# Fitting a minibinder to a stress-response A/B barrel protein

A binder at this site has to cover nonpolar side chains without stranding the polar groups among them away from water. The target, a stress-response A/B barrel domain-containing protein from Flammeovirgaceae, presents a helical surface where valines and a proline mix with charged and hydrogen-bonding residues, next to strands bearing hydrophobic side chains.

Target sequence: MINHTVLFKLKEETTATQKQELIDALQALGGKIDELKEIQVKENFSDRSKGFDVVLYSIFDSKADLESYQVHPAHVKVVGENVKPILADILVADIEY

Starting minibinder, 78 residues: GNDANLSPAQAGRKMRRYRRMIKASDSVPRLQRIFARLLRLKKFTIGHPRLARLFSRVHAMVIRKLKRLLRAQGMEII

Modelled complex:
């Protein structure tokens, strides 16, 4: 099993509407990508978030499935349209268990 | 589609054709279409270990090339 966790720090000028559109677009990938076994996209409520306001939690059966997800057309479209325009920084944790 | 009932030999020929097409293209949209077609062949590998190994090699090849090309275009891989 693979856990793929992504923390997003968004540009300071990001609107609440853009943030919600990002969350919704990423969450919707669960219905579009068979390799993506679980996905949750939520706002970070920690006072130690260091400005990483949005968290994506996801589960894959294997590293190969994670890689397939990363190049999937639905994922690439969301990254280009909803992530890249508002992204200031990213932190990624990939763990096998 | 018309690949609903392929023999292992037919599926293998398609996978080798896709491998050649992957090597010949640097177009992200074209590689994504080839990738989708390749994924539809996975079901024909069940019970056929040699075909499964061919699938895995071609699958890894197209993913590696797409990652490289997407990164070169400034796309974050997340």

Every structure and every shift in binding described here comes from computation, and none has been measured. Each candidate is made from the best design so far, called the reference, and compared with it.

## 1. I78N

The binder's last residue, I78, rests against target F8, V79, V83 and I90, and its backbone hydrogen-bonds to target H75. I78N seems to leave predicted affinity intact.

The asparagine gives up those contacts and meets target V92. Among other shifts, binder Q32 gains a hydrogen bond to the backbone of target V71, which may help offset the loss. The starting design remains the reference.

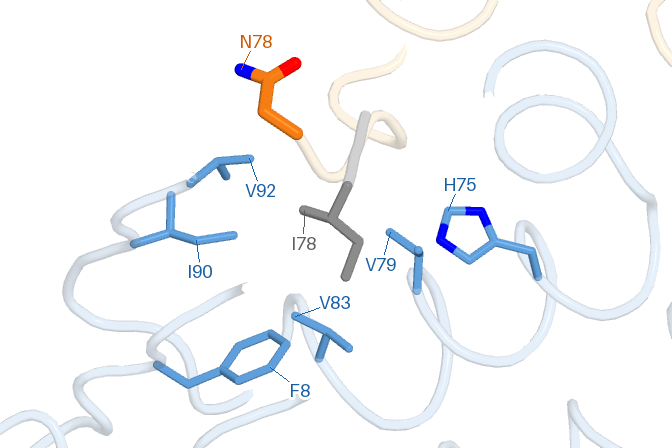
I78N near target F8, H75, V79, V83, I90 and V92, with the old side chain gray, the new one orange and target residues blue. Throughout, dashed lines are the polar contacts of just the one model drawn; the text goes by what most predictions agree on, which may be fewer bonds.

## 2. K67L

K67, on binder helix 3, forms a salt bridge with target E67. Predicted affinity after K67L stands about level with that of the reference.

Leucine loses the charge pair but leans on target V71, plausibly an even trade of electrostatic attraction for nonpolar contact. The lysine stays.

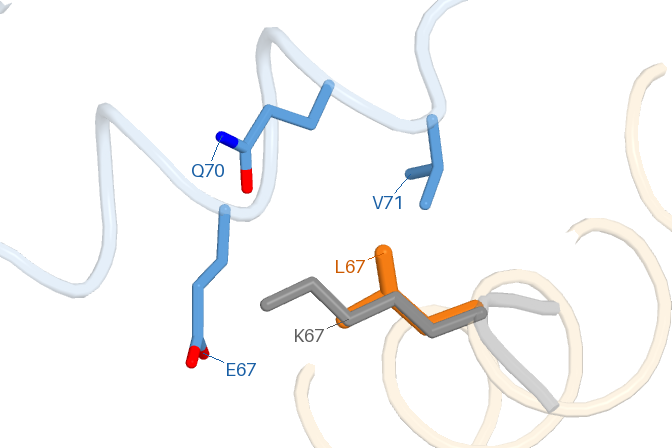
K67L beside target E67, Q70 and V71.

## 3. G74Y

G74, in the binder's terminal loop, makes a backbone hydrogen bond to target K84. The binder is modified through G74Y, and its computed affinity falls.

The tyrosine cannot be placed reliably, so its contacts offer no explanation. Glycine allows backbone angles that other residues resist, and the loop may need that freedom. The change is dropped.

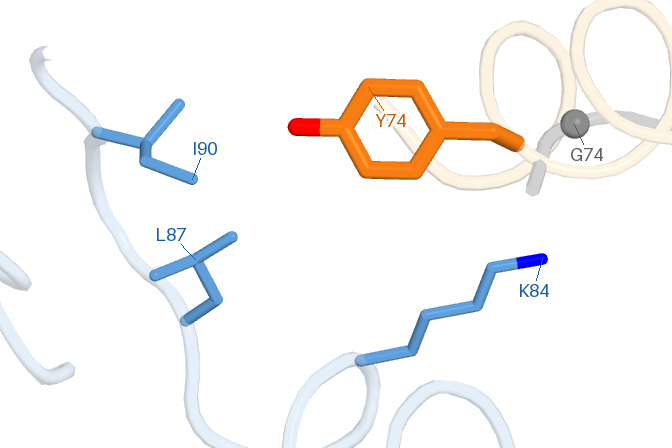
G74Y with target K84, L87 and I90.

## 4. E76D

Binder E76, in the same loop, only grazes target V79 and L87. For E76D, modelled binding is steady.

Aspartate grazes the same pair, and small contact gains elsewhere bring no clear benefit. Shortening the side chain still leaves a carboxylate beside nonpolar groups, which may be why little changes. The reference is retained.

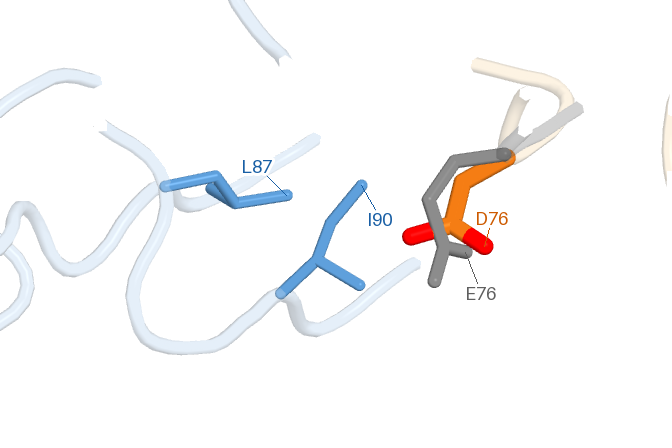
E76D near target L87 and I90.

## 5. I63V

I63, on binder helix 3, lies against target E67 and V71. In the I63V variant, recognition of the target is predicted to be better.

Valine keeps both contacts with one carbon fewer. Binder F35 now reaches target H72 and P73, and binder K67 reaches target V71, suggesting that the smaller side chain lets the helices settle closer. I63V is carried forward.

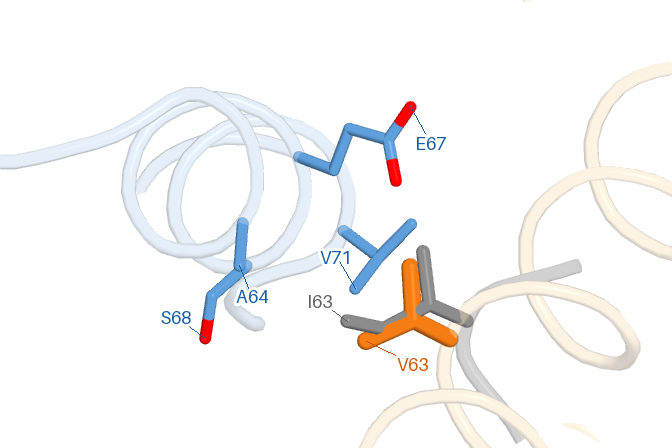
I63V among target A64, E67, S68 and V71.

## 6. E76I

In the new reference, binder E76 makes only glancing contact with target V79. E76I seems to enhance predicted affinity.

Isoleucine merely brushes target V79 and L87, so the contacts do not account for the gain. One possibility is that a compact, uncharged side chain costs less to hold near this nonpolar patch than a carboxylate, which prefers water. I63V/E76I becomes the reference.

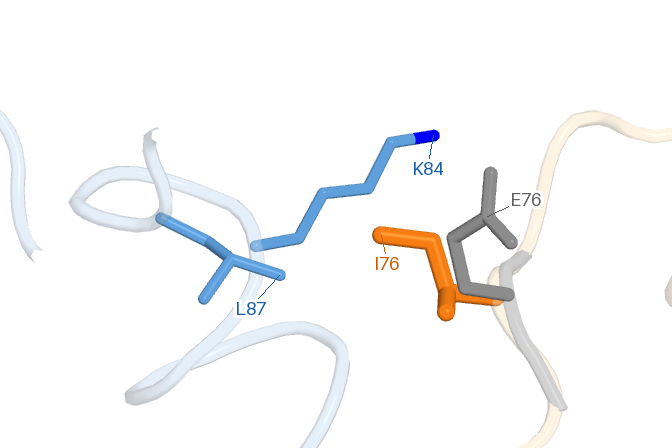
E76I beside target K84 and L87.

## 7. I76F

This candidate puts an aromatic ring in place of binder I76, which sits at the fringe of target V79 and L87. Computed affinity after I76F stands below that of the reference.

Phenylalanine makes fuller contact, with target V83, K84 and L87, but more contact need not mean a better fit. Accommodating the ring may strain the loop. Isoleucine is kept.

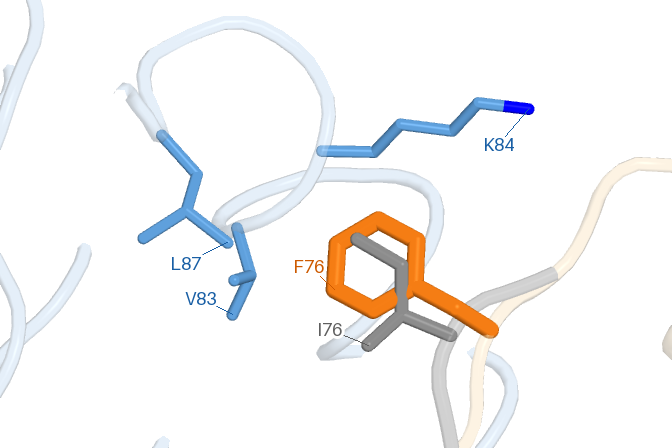
I76F with target V83, K84 and L87.

## 8. I76M

Binder I76, with its light hold on target V79 and L87, is next exchanged for a flexible, unbranched residue. With the binder modified through I76M, its predicted affinity falls.

Methionine reaches target K84 and L87, while binder I78 loses target F8. Taken with the phenylalanine result, this suggests that hydrophobicity alone is insufficient, and that isoleucine's short, β-branched shape may help position the loop. The reference stands.

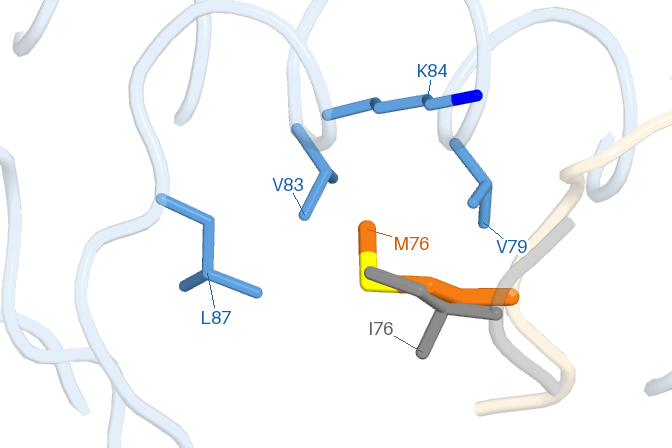
I76M near target V79, V83, K84 and L87.

## 9. L66F

L66, on binder helix 3, sits against target V71. For L66F, predicted binding is lower.

Phenylalanine still meets that valine, but binder V63 loses contact with it and binder I78 loses target F8. The larger ring probably acts as a wedge, holding other parts of the binder away. Leucine stays.

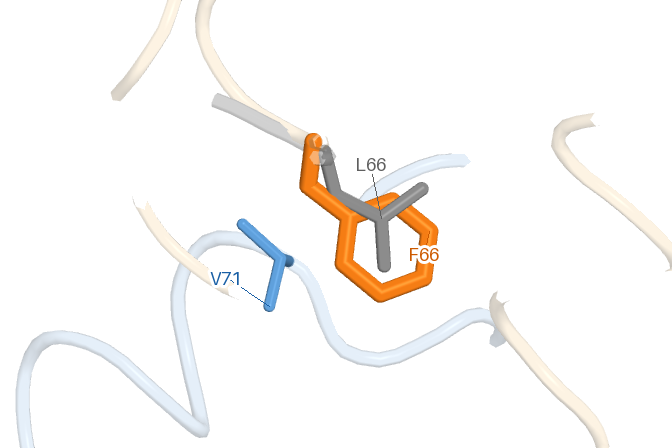
L66F next to target V71.

## 10. K67Y

Binder K67 now both pairs with target E67 and touches target V71. In the K67Y variant, modelled recognition of the target is intact.

Tyrosine keeps the valine contact and gives up the salt bridge, with some rearrangement elsewhere. As with leucine, the charge pair appears replaceable by a side chain offering nonpolar surface. The change is not adopted.

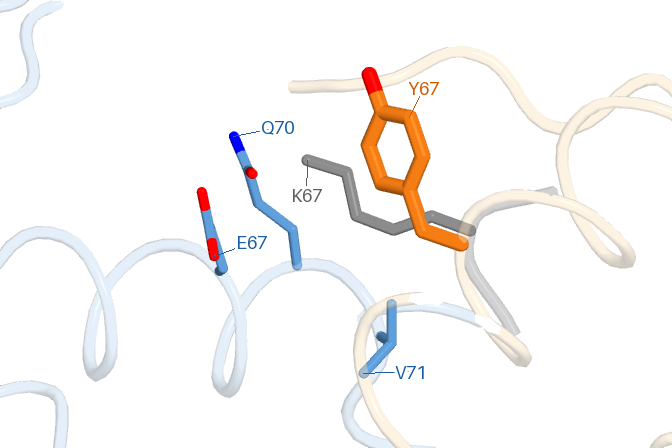
K67Y with target E67, Q70 and V71.

## 11. I78N

Asparagine is now tried in the I63V/E76I background, where binder I78 contacts target V6, F8, V79 and I90. Here I78N seems to diminish predicted affinity.

The new residue keeps target V6 and F8 and the backbone hydrogen bond to target H75, but loses target V79 and I90. Unlike in the first candidate, the polar amide stays beside this hydrophobic pair and binder Q32 gains no hydrogen bond, which may explain why the same change fares differently. Isoleucine remains.

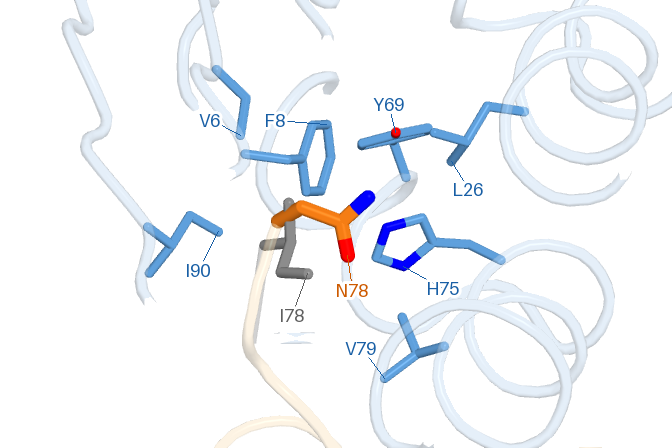
I78N among target V6, F8, Y69, H75, V79 and I90.

## 12. F35L

F35, on binder helix 2, spreads across target S68, V71, H72 and P73. Predicted affinity after F35L stands far above that of the reference.

Leucine only skims target S68 and V71, and binder V63 and I78 also shed some contact. Binder Q32, however, gains a hydrogen bond to the backbone of target V71. That bond appeared in earlier candidates without a clear benefit, so relief of crowding by the ring may be the larger cause. F35L/I63V/E76I becomes the reference.

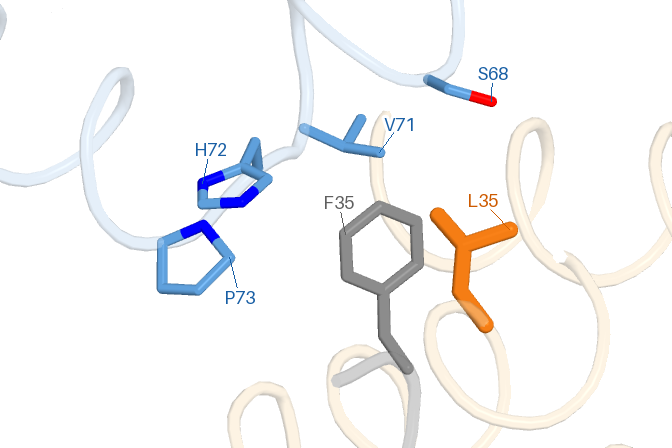
F35L facing target S68, V71, H72 and P73.

## 13. H59L

H59, on binder helix 3, touches target A64 and hydrogen-bonds to target S68. The binder is modified through H59L, and its computed affinity falls sharply.

Leucine makes only faint contact with either residue. Its side chain cannot form a hydrogen bond, so it probably leaves the serine hydroxyl without a partner while also fitting less closely. Histidine is retained.

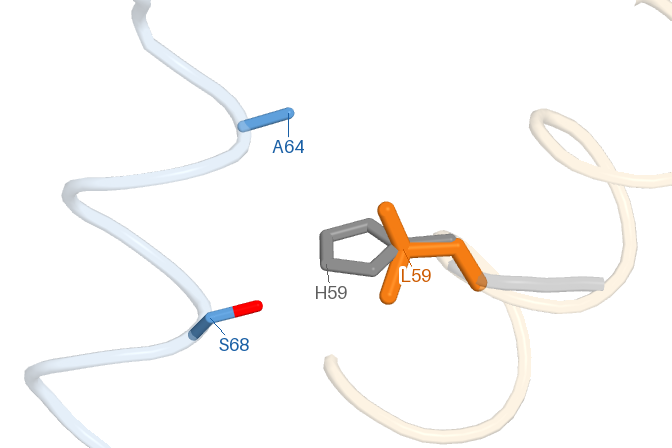
H59L beside target A64 and S68.

## 14. M75T

M75, in the binder's terminal loop, lies over target V79 and G80. For M75T, predicted binding is steady.

The shorter, more polar threonine just reaches target V76 and K84. The lost packing has little apparent cost, which suggests that other residues anchor the loop. The reference keeps methionine.

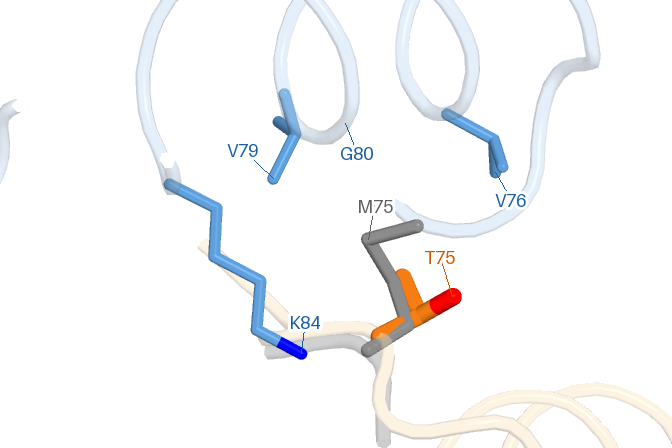
M75T near target V76, V79, G80 and K84.

## 15. Q32E

Q32, on binder helix 2, rests on target P73 and hydrogen-bonds to the backbone of target V71. In the Q32E variant, recognition is predicted to be poorer.

Glutamate preserves the proline contact but loses the hydrogen bond. The likely reason is that glutamine's amide can donate to a backbone carbonyl, whereas a carboxylate of similar shape cannot. The change is dropped.

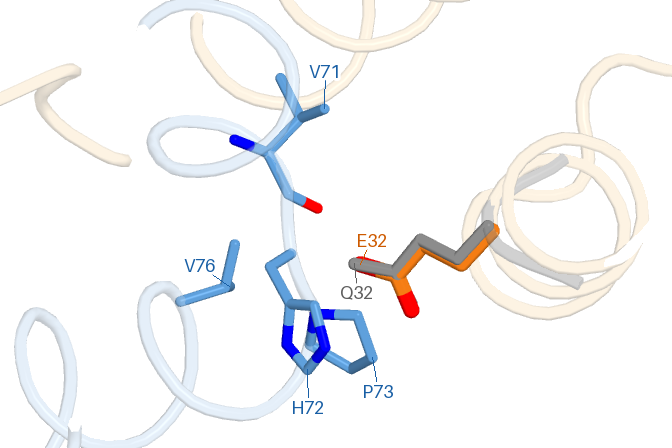
Q32E with target V71, H72, P73 and V76.

## 16. Q32L

A nonpolar residue now replaces binder Q32, the partner of target V71 and P73. Q32L seems to diminish predicted affinity greatly.

Leucine also keeps the proline contact without the hydrogen bond, and binder M75 slides from target V79 and G80 to target V76. Both replacements point to a need for a hydrogen-bond donor here, and the shifted loop may add to leucine's cost. Glutamine stays.

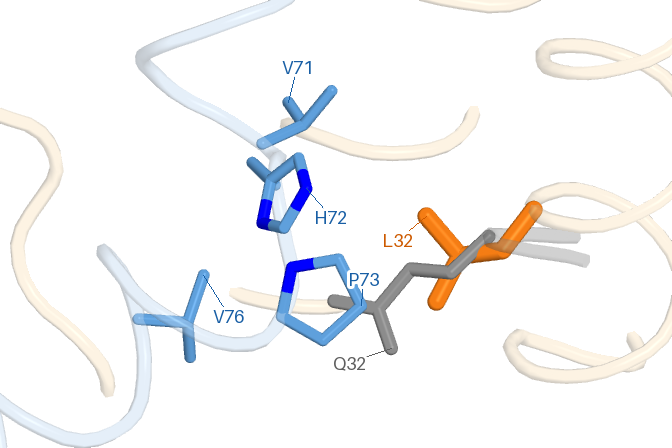
Q32L beside target V71, H72, P73 and V76.

## 17. L35P

Binder L35 is in light contact with target S68 and V71. Modelled affinity after L35P stands below that of the reference.

Proline meets target S68, and binder L39 gains target E35, A64 and D65. Meanwhile, the salt bridges from binder K42 to target D65 and from binder K67 to target E67 disappear. Proline lacks the backbone NH that a helix relies on, so it may distort helix 2 and tilt the interface. Leucine is kept.

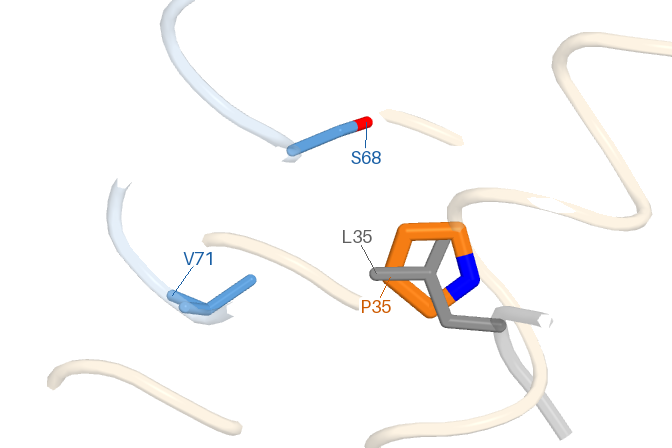
L35P next to target S68 and V71.

## 18. I78F

In the reference, binder I78 nestles against target V6, V79 and I90, with its backbone bonded to target H75. With the binder modified through I78F, its predicted affinity holds steady.

Phenylalanine keeps all of these and adds packing against target F8, H75 and V83. The patch seems roomy enough for a ring, although the contacts do not explain why the extra coverage brings no gain. The reference is unchanged.

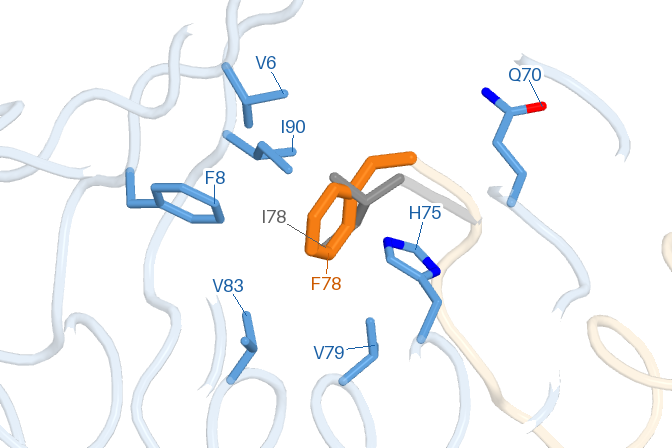
I78F among target V6, F8, H75, V79, V83 and I90.

## What this target wants from a binder

The best design overall is F35L/I63V/E76I. Its interface is modelled with confidence, and it is predicted to bind far better than the start.

Final sequence: GNDANLSPAQAGRKMRRYRRMIKASDSVPRLQRILARLLRLKKFTIGHPRLARLFSRVHAMVVRKLKRLLRAQGMIII

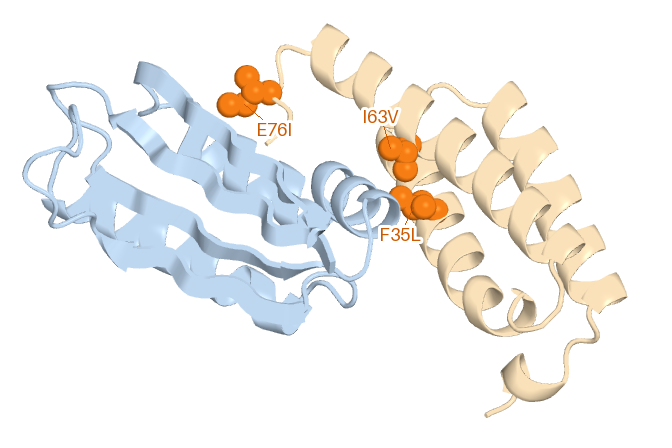
The final complex, with the target pale blue, the binder pale orange and the side chains changed by F35L/I63V/E76I as orange spheres.

Along the target's helical surface, the predictions favor well-placed hydrogen bonds: from binder Q32 to the backbone of target V71, and between binder H59 and target S68. Leucine at either position carries a large predicted cost. Binder K42 and K67 complement target D65 and E67, although the second of these salt bridges appears replaceable.

Around target V71, the predictions favor modest aliphatic side chains, namely binder L35, V63 and L66. A larger residue does worse at each position, as does proline at 35.

In the binder's terminal loop, they favor glycine at 74, isoleucine at 76 and a hydrophobic residue at 78, where isoleucine or phenylalanine can reach the target's strands. Position 75 seems more forgiving. The changes to avoid, on these predictions, are those that remove the key hydrogen bonds, interrupt helix 2, or add bulk where a compact side chain already fits.